The target is a CesD/SycD/LcrH family chaperone from the type III secretion system of Enterobacterales. The site is a mostly helical surface where leucines, methionines and aromatic rings lie among polar and acidic side chains.

Target sequence: MLENSFDYQNASDSELFEYFLARGGSLRMMSNVDDKDLQSIESYASQLFASGDFSAARNLYLMLCTLDHWNIEYLLAQGLCHQRLKDHGQAIGCFTRAASLKIDDPRSAFFTAISLRYMGCEEQAVKALNAVTMWCGAQPQYQEIKGSAQRMLASYKEEIS

The starting design is a 63-residue minibinder: MESDKERFIRIVKRIIKILKKLLKIIEKKKDDSDDDDKEQLEEKIEYLKAKISILDKLLKENE

Computed backbone of the complex, before any changes:
Amino acid sequence: MLENSFDYQNASDSELFEYFLARGGSLRMMSNVDDKDLQSIESYASQLFASGDFSAARNLYLMLCTLDHWNIEYLLAQGLCHQRLKDHGQAIGCFTRAASLKIDDPRSAFFTAISLRYMGCEEQAVKALNAVTMWCGAQPQYQEIKGSAQRMLASYKEEIS
Amino acid sequence: MESDKERFIRIVKRIIKILKKLLKIIEKKKDDSDDDDKEQLEEKIEYLKAKISILDKLLKENE
Repeated sequence: MLENSFDYQNASDSELFEYFLARGGSLRMMSNVDDKDLQSIESYASQLFASGDFSAARNLYLMLCTLDHWNIEYLLAQGLCHQRLKDHGQAIGCFTRAASLKIDDPRSAFFTAISLRYMGCEEQAVKALNAVTMWCGAQPQYQEIKGSAQRMLASYKEEIS
Repeated sequence: MESDKERFIRIVKRIIKILKKLLKIIEKKKDDSDDDDKEQLEEKIEYLKAKISILDKLLKENE
């Protein structure tokens, strides 16, 4: 709390420039957005997503990503909004960035495979789904995703056969 | 108290203000820098301009 009070209005140009560079382009501390506002926006975005308003939800997650550039949960949510809007190129872009933040998180590869399937890119989708099953392994938190990936792989074998 | 949509708009406006201030600062530093630094600063300028453009559009769509 005490360390998030950056006064961008009174800072020198050099202080602002150096602060921006040190934060990797994330603006949360520079903007003095408090936790209450952040939690309210997160809750609102989640509610819009749950109700199917993917355009509005995407707008909120886009703003949240601007505040916290390296937040994997915001990136995944933004990508899922794009996917539901059938904007699969943008969705894969988000999932690729999320994968760079946590390389062995199966969620990025799984969501990528869904978009690749909608785009008709079967070979790439199968490769992504196989990667999902490998990274999920026996980890309890990922068994639902693993099951979904296995069902999608099976559907490709039925189509080929 | 502030609605969720009003809060979103207030925060977007604040972000845009900060990005525009940063853009002016970086443009000034580019004018004063050598050739190698200019290219890196130009990349940051383009990033900031693109971000401002997207957020301005979001603001118009929600006001």

The binder's first helix runs from target Tyr44 and Asp37, past Met63 and Leu67, to Leu16 and Phe17, while its second helix adds sparser contacts. All structures and binding outcomes here are computed predictions, not measurements. Each round makes replacements in the reference, the best design so far, and is judged against it.

Round 1 changes binder Ile15 to His, and predicted binding is much weaker. In the middle of the first helix, the isoleucine rests against target Met63 and Leu67. With histidine, the binder cannot be placed reliably, probably because a polar ring is a poor match for these greasy neighbors.

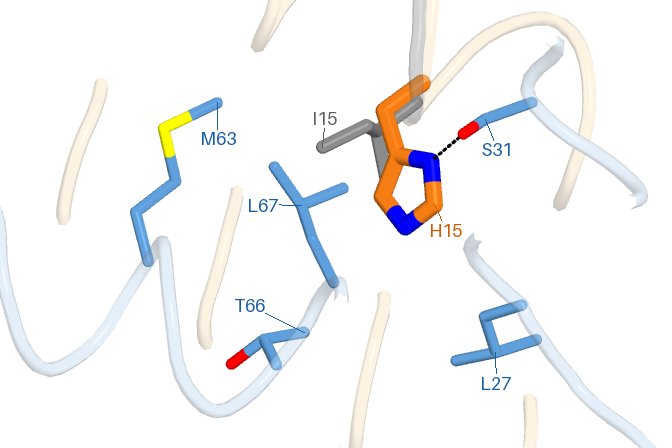
Binder Ile15 to His near target Met63 and Leu67, with the old side chain gray, the new one orange and target residues blue. In every panel, a dashed line is a polar contact in that particular model; a bond that most other predictions lack is treated as absent in the text.

In round 2, binder Lys5 to Arg and Phe8 to Tyr are together predicted to weaken binding. Either side chain at position 5 only grazes target Tyr44. The new tyrosine keeps the phenylalanine's contacts with target Leu60 and Met63 but loses Asn59. Its hydroxyl may be unwelcome on this nonpolar patch, although the two replacements cannot be judged separately.

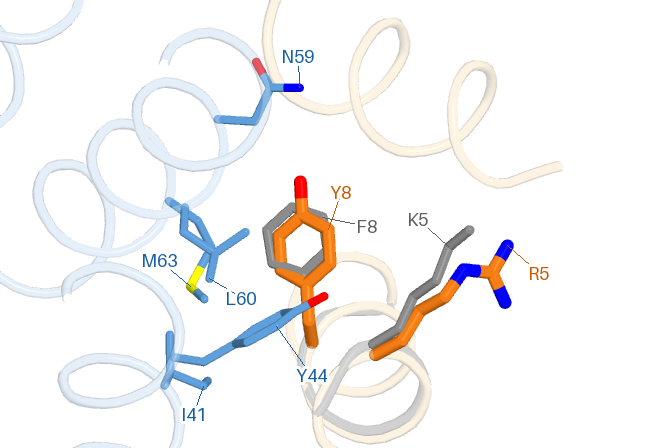
Binder Phe8 to Tyr and Lys5 to Arg, with target Tyr44, Asn59, Leu60 and Met63.

Round 3 tries binder Ile54 to Ala, which gives weaker predicted binding. From the second helix, isoleucine leans on target Leu62, whereas alanine hardly reaches it. Lost hydrophobic contact is a plausible cost in this particular sequence.

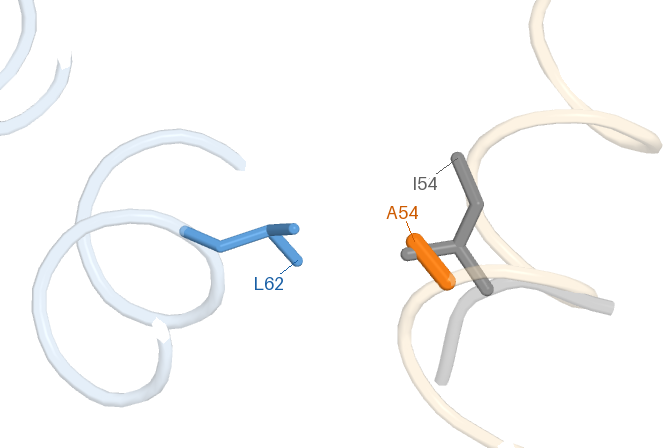
Binder Ile54 to Ala beside target Leu62.

Binder Lys29 to Arg, in round 4, leaves predicted binding about the same. Both side chains lie against target Phe17 from the end of the first helix, and both offer a long stem with a positive tip. The starting design remains the reference.

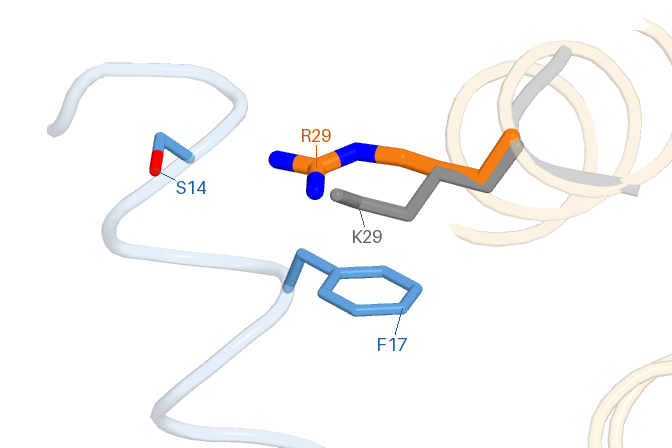
Binder Lys29 to Arg, with target Ser14 and Phe17.

Round 5 pairs binder Asp4 to Asn with Leu19 to Glu, and predicted binding is far weaker. In the reference, Asp4 touches target Tyr44 and Leu19 meets target Leu27; the variant has no dependable placement. Pressing a charged glutamate against a leucine seems the likelier problem, but losing the aspartate's charge could also matter.

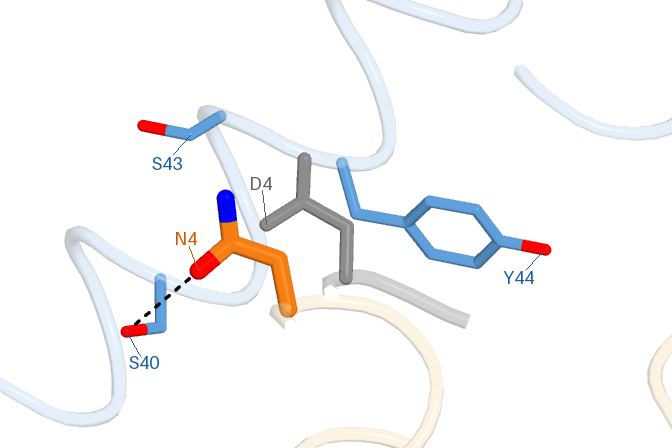
Binder Asp4 to Asn near target Ser40, Ser43 and Tyr44.

Round 6 combines binder Ile15 to Val and Ile18 to Met, with little change in predicted binding. The shorter valine keeps target Leu67 but loses Met63. Methionine retains target Tyr8, Met30 and Ser31 and also reaches Leu27. Elsewhere, binder Leu55 picks up target Met63, while binder Arg14 loses its hydrogen bond to the backbone of target Ser31. Gains and losses may cancel, and neither replacement is kept.

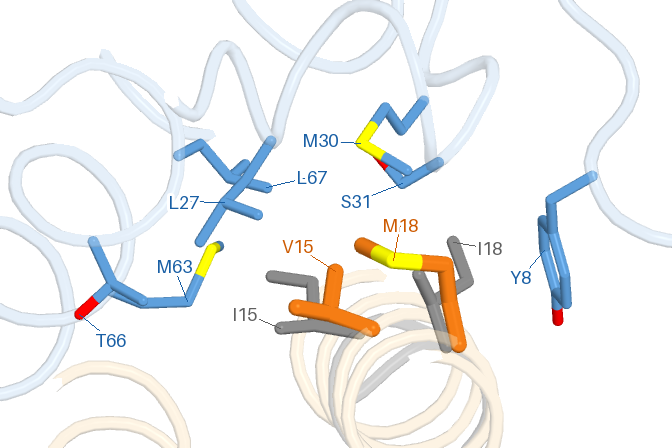
Binder Ile15 to Val and Ile18 to Met among target Tyr8, Leu27, Met30, Met63 and Leu67.

In round 7, binder Ile11 to Leu is predicted to weaken binding. The isoleucine nestles among target Val33, Asp37, Ile41 and Met63, and leucine leaves the binder's position uncertain. Since these side chains match in size and differ in branching, shape appears to matter here.

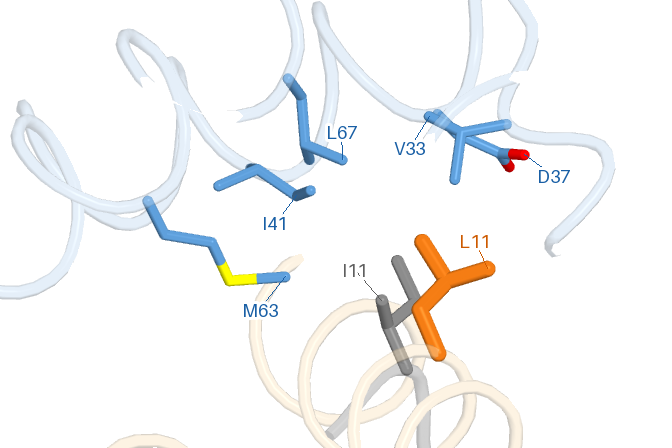
Binder Ile11 to Leu among target Val33, Asp37, Ile41 and Met63.

Round 8 takes binder Asp4 to Trp, and predicted binding weakens sharply. The small aspartate sits against target Tyr44 near the start of the first helix. A bulky indole may not fit there, though the variant yields no trustworthy complex in which to check.

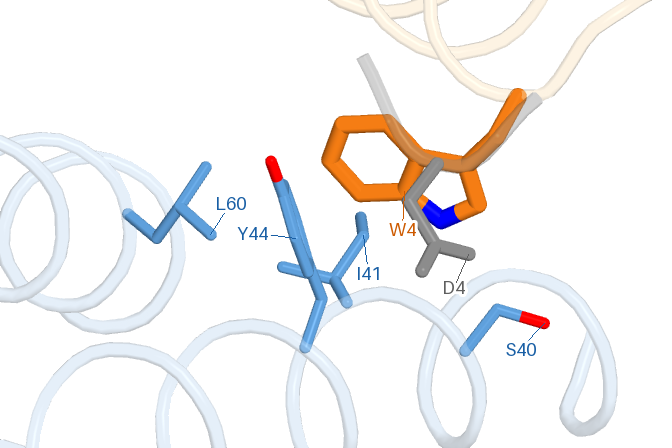
Binder Asp4 to Trp, with target Ser40, Ile41, Tyr44 and Leu60.

Binder Lys44 to Phe and Glu61 to Arg make up round 9, and predicted binding is weaker. On the reference's second helix, Lys44 lies against target Leu21, and Glu61 brushes target Arg58 and Asn59. A new arginine could be repelled by target Arg58, but the variant's arrangement is uncertain and either replacement could be responsible.

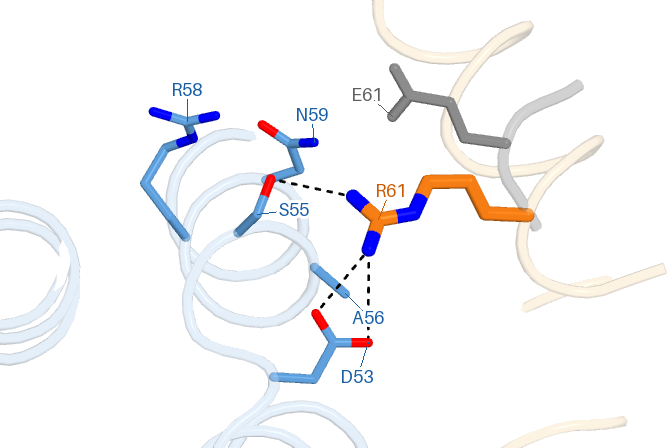
Binder Glu61 to Arg near target Arg58 and Asn59.

Round 10 introduces binder Leu22 to Val and Leu41 to Gln, a pair predicted to weaken binding greatly. Leu22 ordinarily fits among target Leu16, Phe20 and Met30, while Leu41 covers target Phe17. No convincing complex emerges afterward. Shortening one leucine and making the other polar probably strips hydrophobic cover from this end of the site.

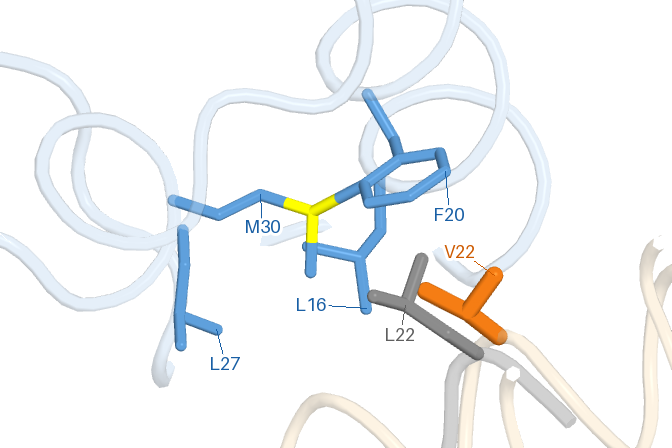
Binder Leu22 to Val among target Leu16, Phe20, Leu27 and Met30.

Round 11 pairs binder Lys21 to Arg with Leu58 to Ile, and predicted binding is stronger. The lysine simply rests on target Leu16. Arginine keeps that contact, forms a salt bridge with target Asp13 and hydrogen bonds to the backbone of target Tyr8 and Ala11, as its broad, donor-rich tip allows. Binder Ile58 keeps target Asn59 but loses Leu62, and binder Asp4 gains hydrogen bonds to target Ser40 and Ser43. Arginine offers the readier explanation, though it is not tested alone. Both replacements enter the reference.

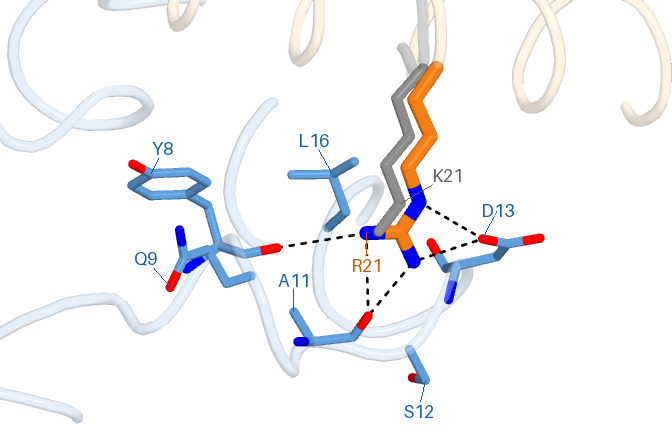
Binder Lys21 to Arg, with target Tyr8, Ala11, Asp13 and Leu16.

In round 12, binder Lys5 to Arg and Val12 to Phe make predicted binding much weaker. Lys5 now lies against target Tyr44, which arginine only skims. Phenylalanine meets target Met63 just as valine does, but binder Asp4 loses its hydrogen bond to target Ser43, and binder Asp4 and Arg7 no longer sit snugly against target Ser40. The larger ring may nudge the helix away, although Arg5 could share the blame.

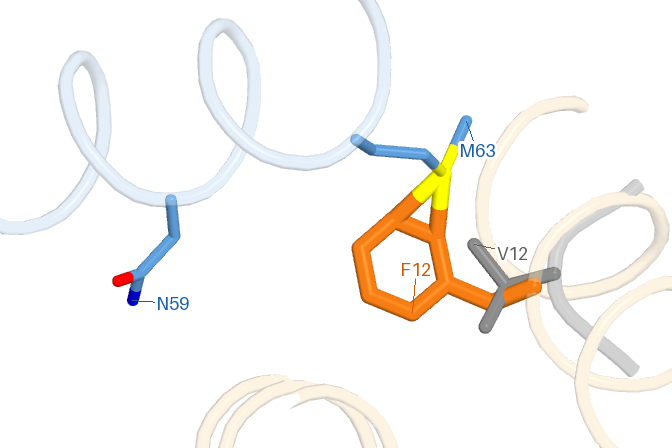
Binder Val12 to Phe beside target Asn59 and Met63.

Round 13 changes binder Phe8 to Lys, which is predicted to weaken binding severely. The ring occupies a patch formed by target Ile41, Tyr44, Leu60 and Met63. With lysine the binder finds no reliable position, consistent with the cost of burying a charge among nonpolar groups.

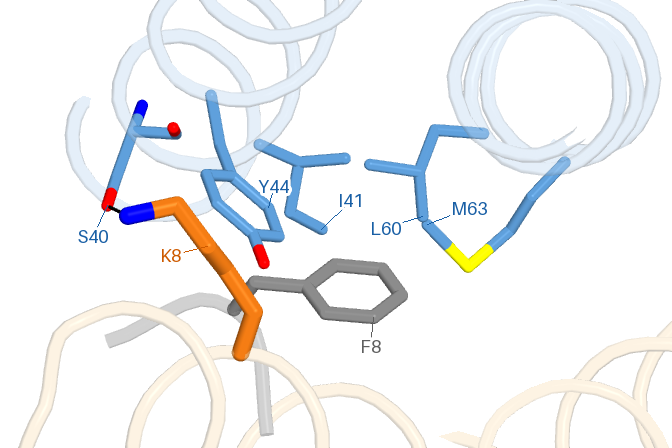
Binder Phe8 to Lys among target Ile41, Tyr44, Leu60 and Met63.

Round 14 returns to binder Ile54 to Ala, and this time predicted binding is stronger. In the current reference the isoleucine scarcely meets target Leu62, while alanine settles against it. Binder Arg7 regains target Ile41 and binder Phe8 regains target Asn59, although binder Asp4 loses its hydrogen bonds to the target serines. The contrast with round 3 suggests that the preferred size depends on context, perhaps on binder Ile58, one helical turn away. Ala54 is carried forward.

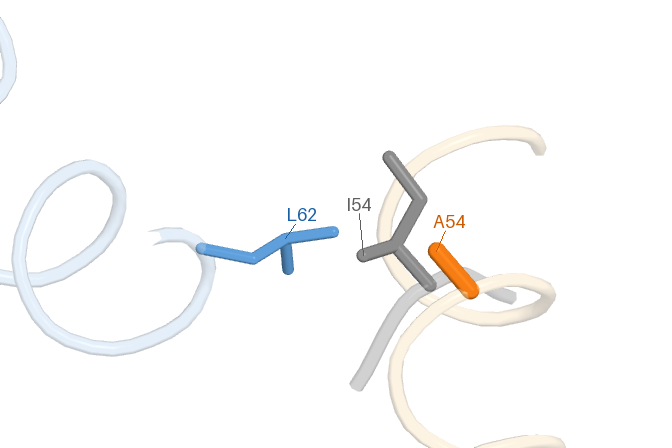
Binder Ile54 to Ala, shown with target Leu62.

In round 15, binder Phe8 to Leu and Lys29 to Arg are predicted to strengthen binding. Phenylalanine in this reference touches target Asn59, Leu60 and Met63; leucine trades Asn59 for Ile41 and Tyr44. Binder Asp4 recovers its hydrogen bonds to target Ser40 and Ser43, and Arg29 stays on target Phe17. Because Lys29 to Arg alone made little difference in round 4, a better fit by leucine is the likelier cause, though the surrounding sequence has since changed. Both join the reference.

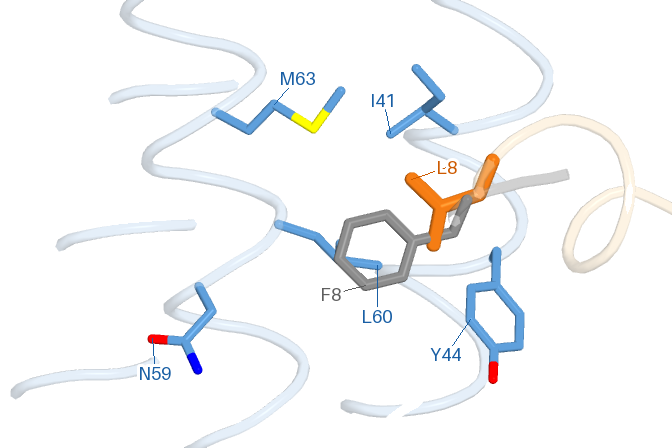
Binder Phe8 to Leu, with target Ile41, Tyr44, Asn59, Leu60 and Met63.

Round 16 revisits binder Ile15 to His, and predicted binding is again far weaker. The isoleucine now contacts target Leu27 and Leu67, and histidine once more leaves the complex poorly defined. The same result in two backgrounds suggests a lasting need for a nonpolar side chain.

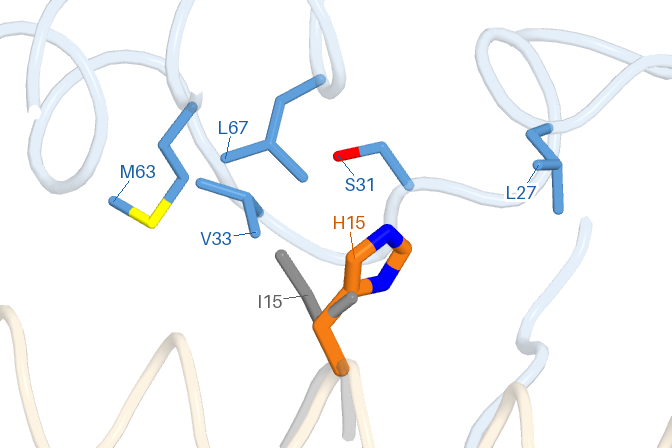
Binder Ile15 to His near target Leu27, Met63 and Leu67.

Round 17 tries binder Arg29 to Trp with Tyr47 to Phe, giving weaker predicted binding. Tryptophan lies on target Phe17 as arginine does, but Phe47 loses the tyrosine's contact with target Phe20 and finds no lasting substitute. That loss may contribute, as may the missing charge at binder position 29. The reference is unchanged.

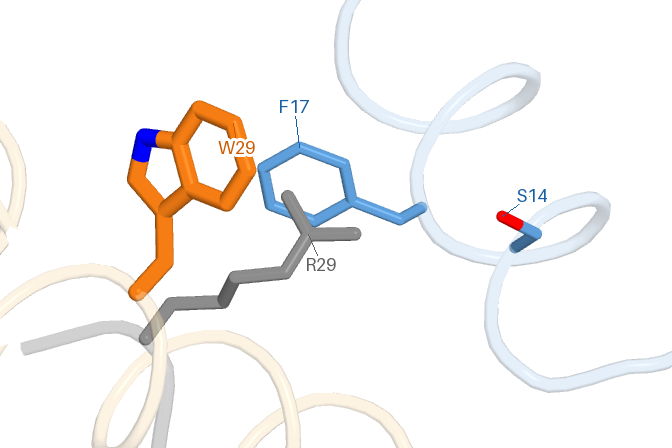
Binder Arg29 to Trp, with target Ser14 and Phe17.

The best design overall comes from round 15: MESDKERLIRIVKRIIKILKRLLKIIEKRKDDSDDDDKEQLEEKIEYLKAKISALDKILKENE

It carries Phe8 to Leu, Lys21 to Arg, Lys29 to Arg, Ile54 to Ala and Leu58 to Ile. Its predicted binding is much stronger than that of the starting design, and its interface is modelled with confidence.

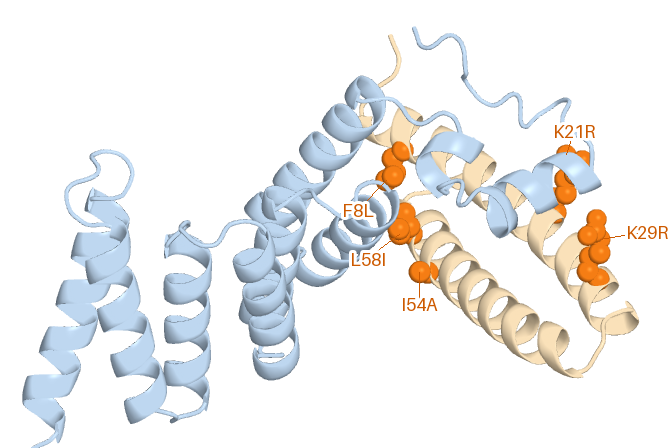
The whole final complex, with the target pale blue, the binder pale orange and side chains that differ from the start as orange spheres.

Against this target, the predictions favor a stripe of aliphatic side chains along the binder's first helix. Leu8 covers target Ile41, Tyr44, Leu60 and Met63; Ile11 meets target Ile41; and Ile15 lies on target Leu27 and Leu67. Binder Ile18, Leu19 and Leu22 continue the stripe toward target Met30 and Phe20, while Leu41 and Tyr47 on the second helix cover target Phe17 and Phe20.

Around that core, the favored design has polar side chains with specific partners: Asp4 for target Ser40 and Ser43, Arg7 for target Asp37, and Arg21 for target Asp13 and the nearby backbone. Alanine is favored at binder position 54 only once Arg21 and Ile58 are present.

The predictions argue against lysine at binder position 8, histidine at 15, tryptophan at 4 and even leucine at 11. Less directly, paired replacements caution against a bulky ring at 12, a shorter side chain at 22, and polar groups at 19 or 41.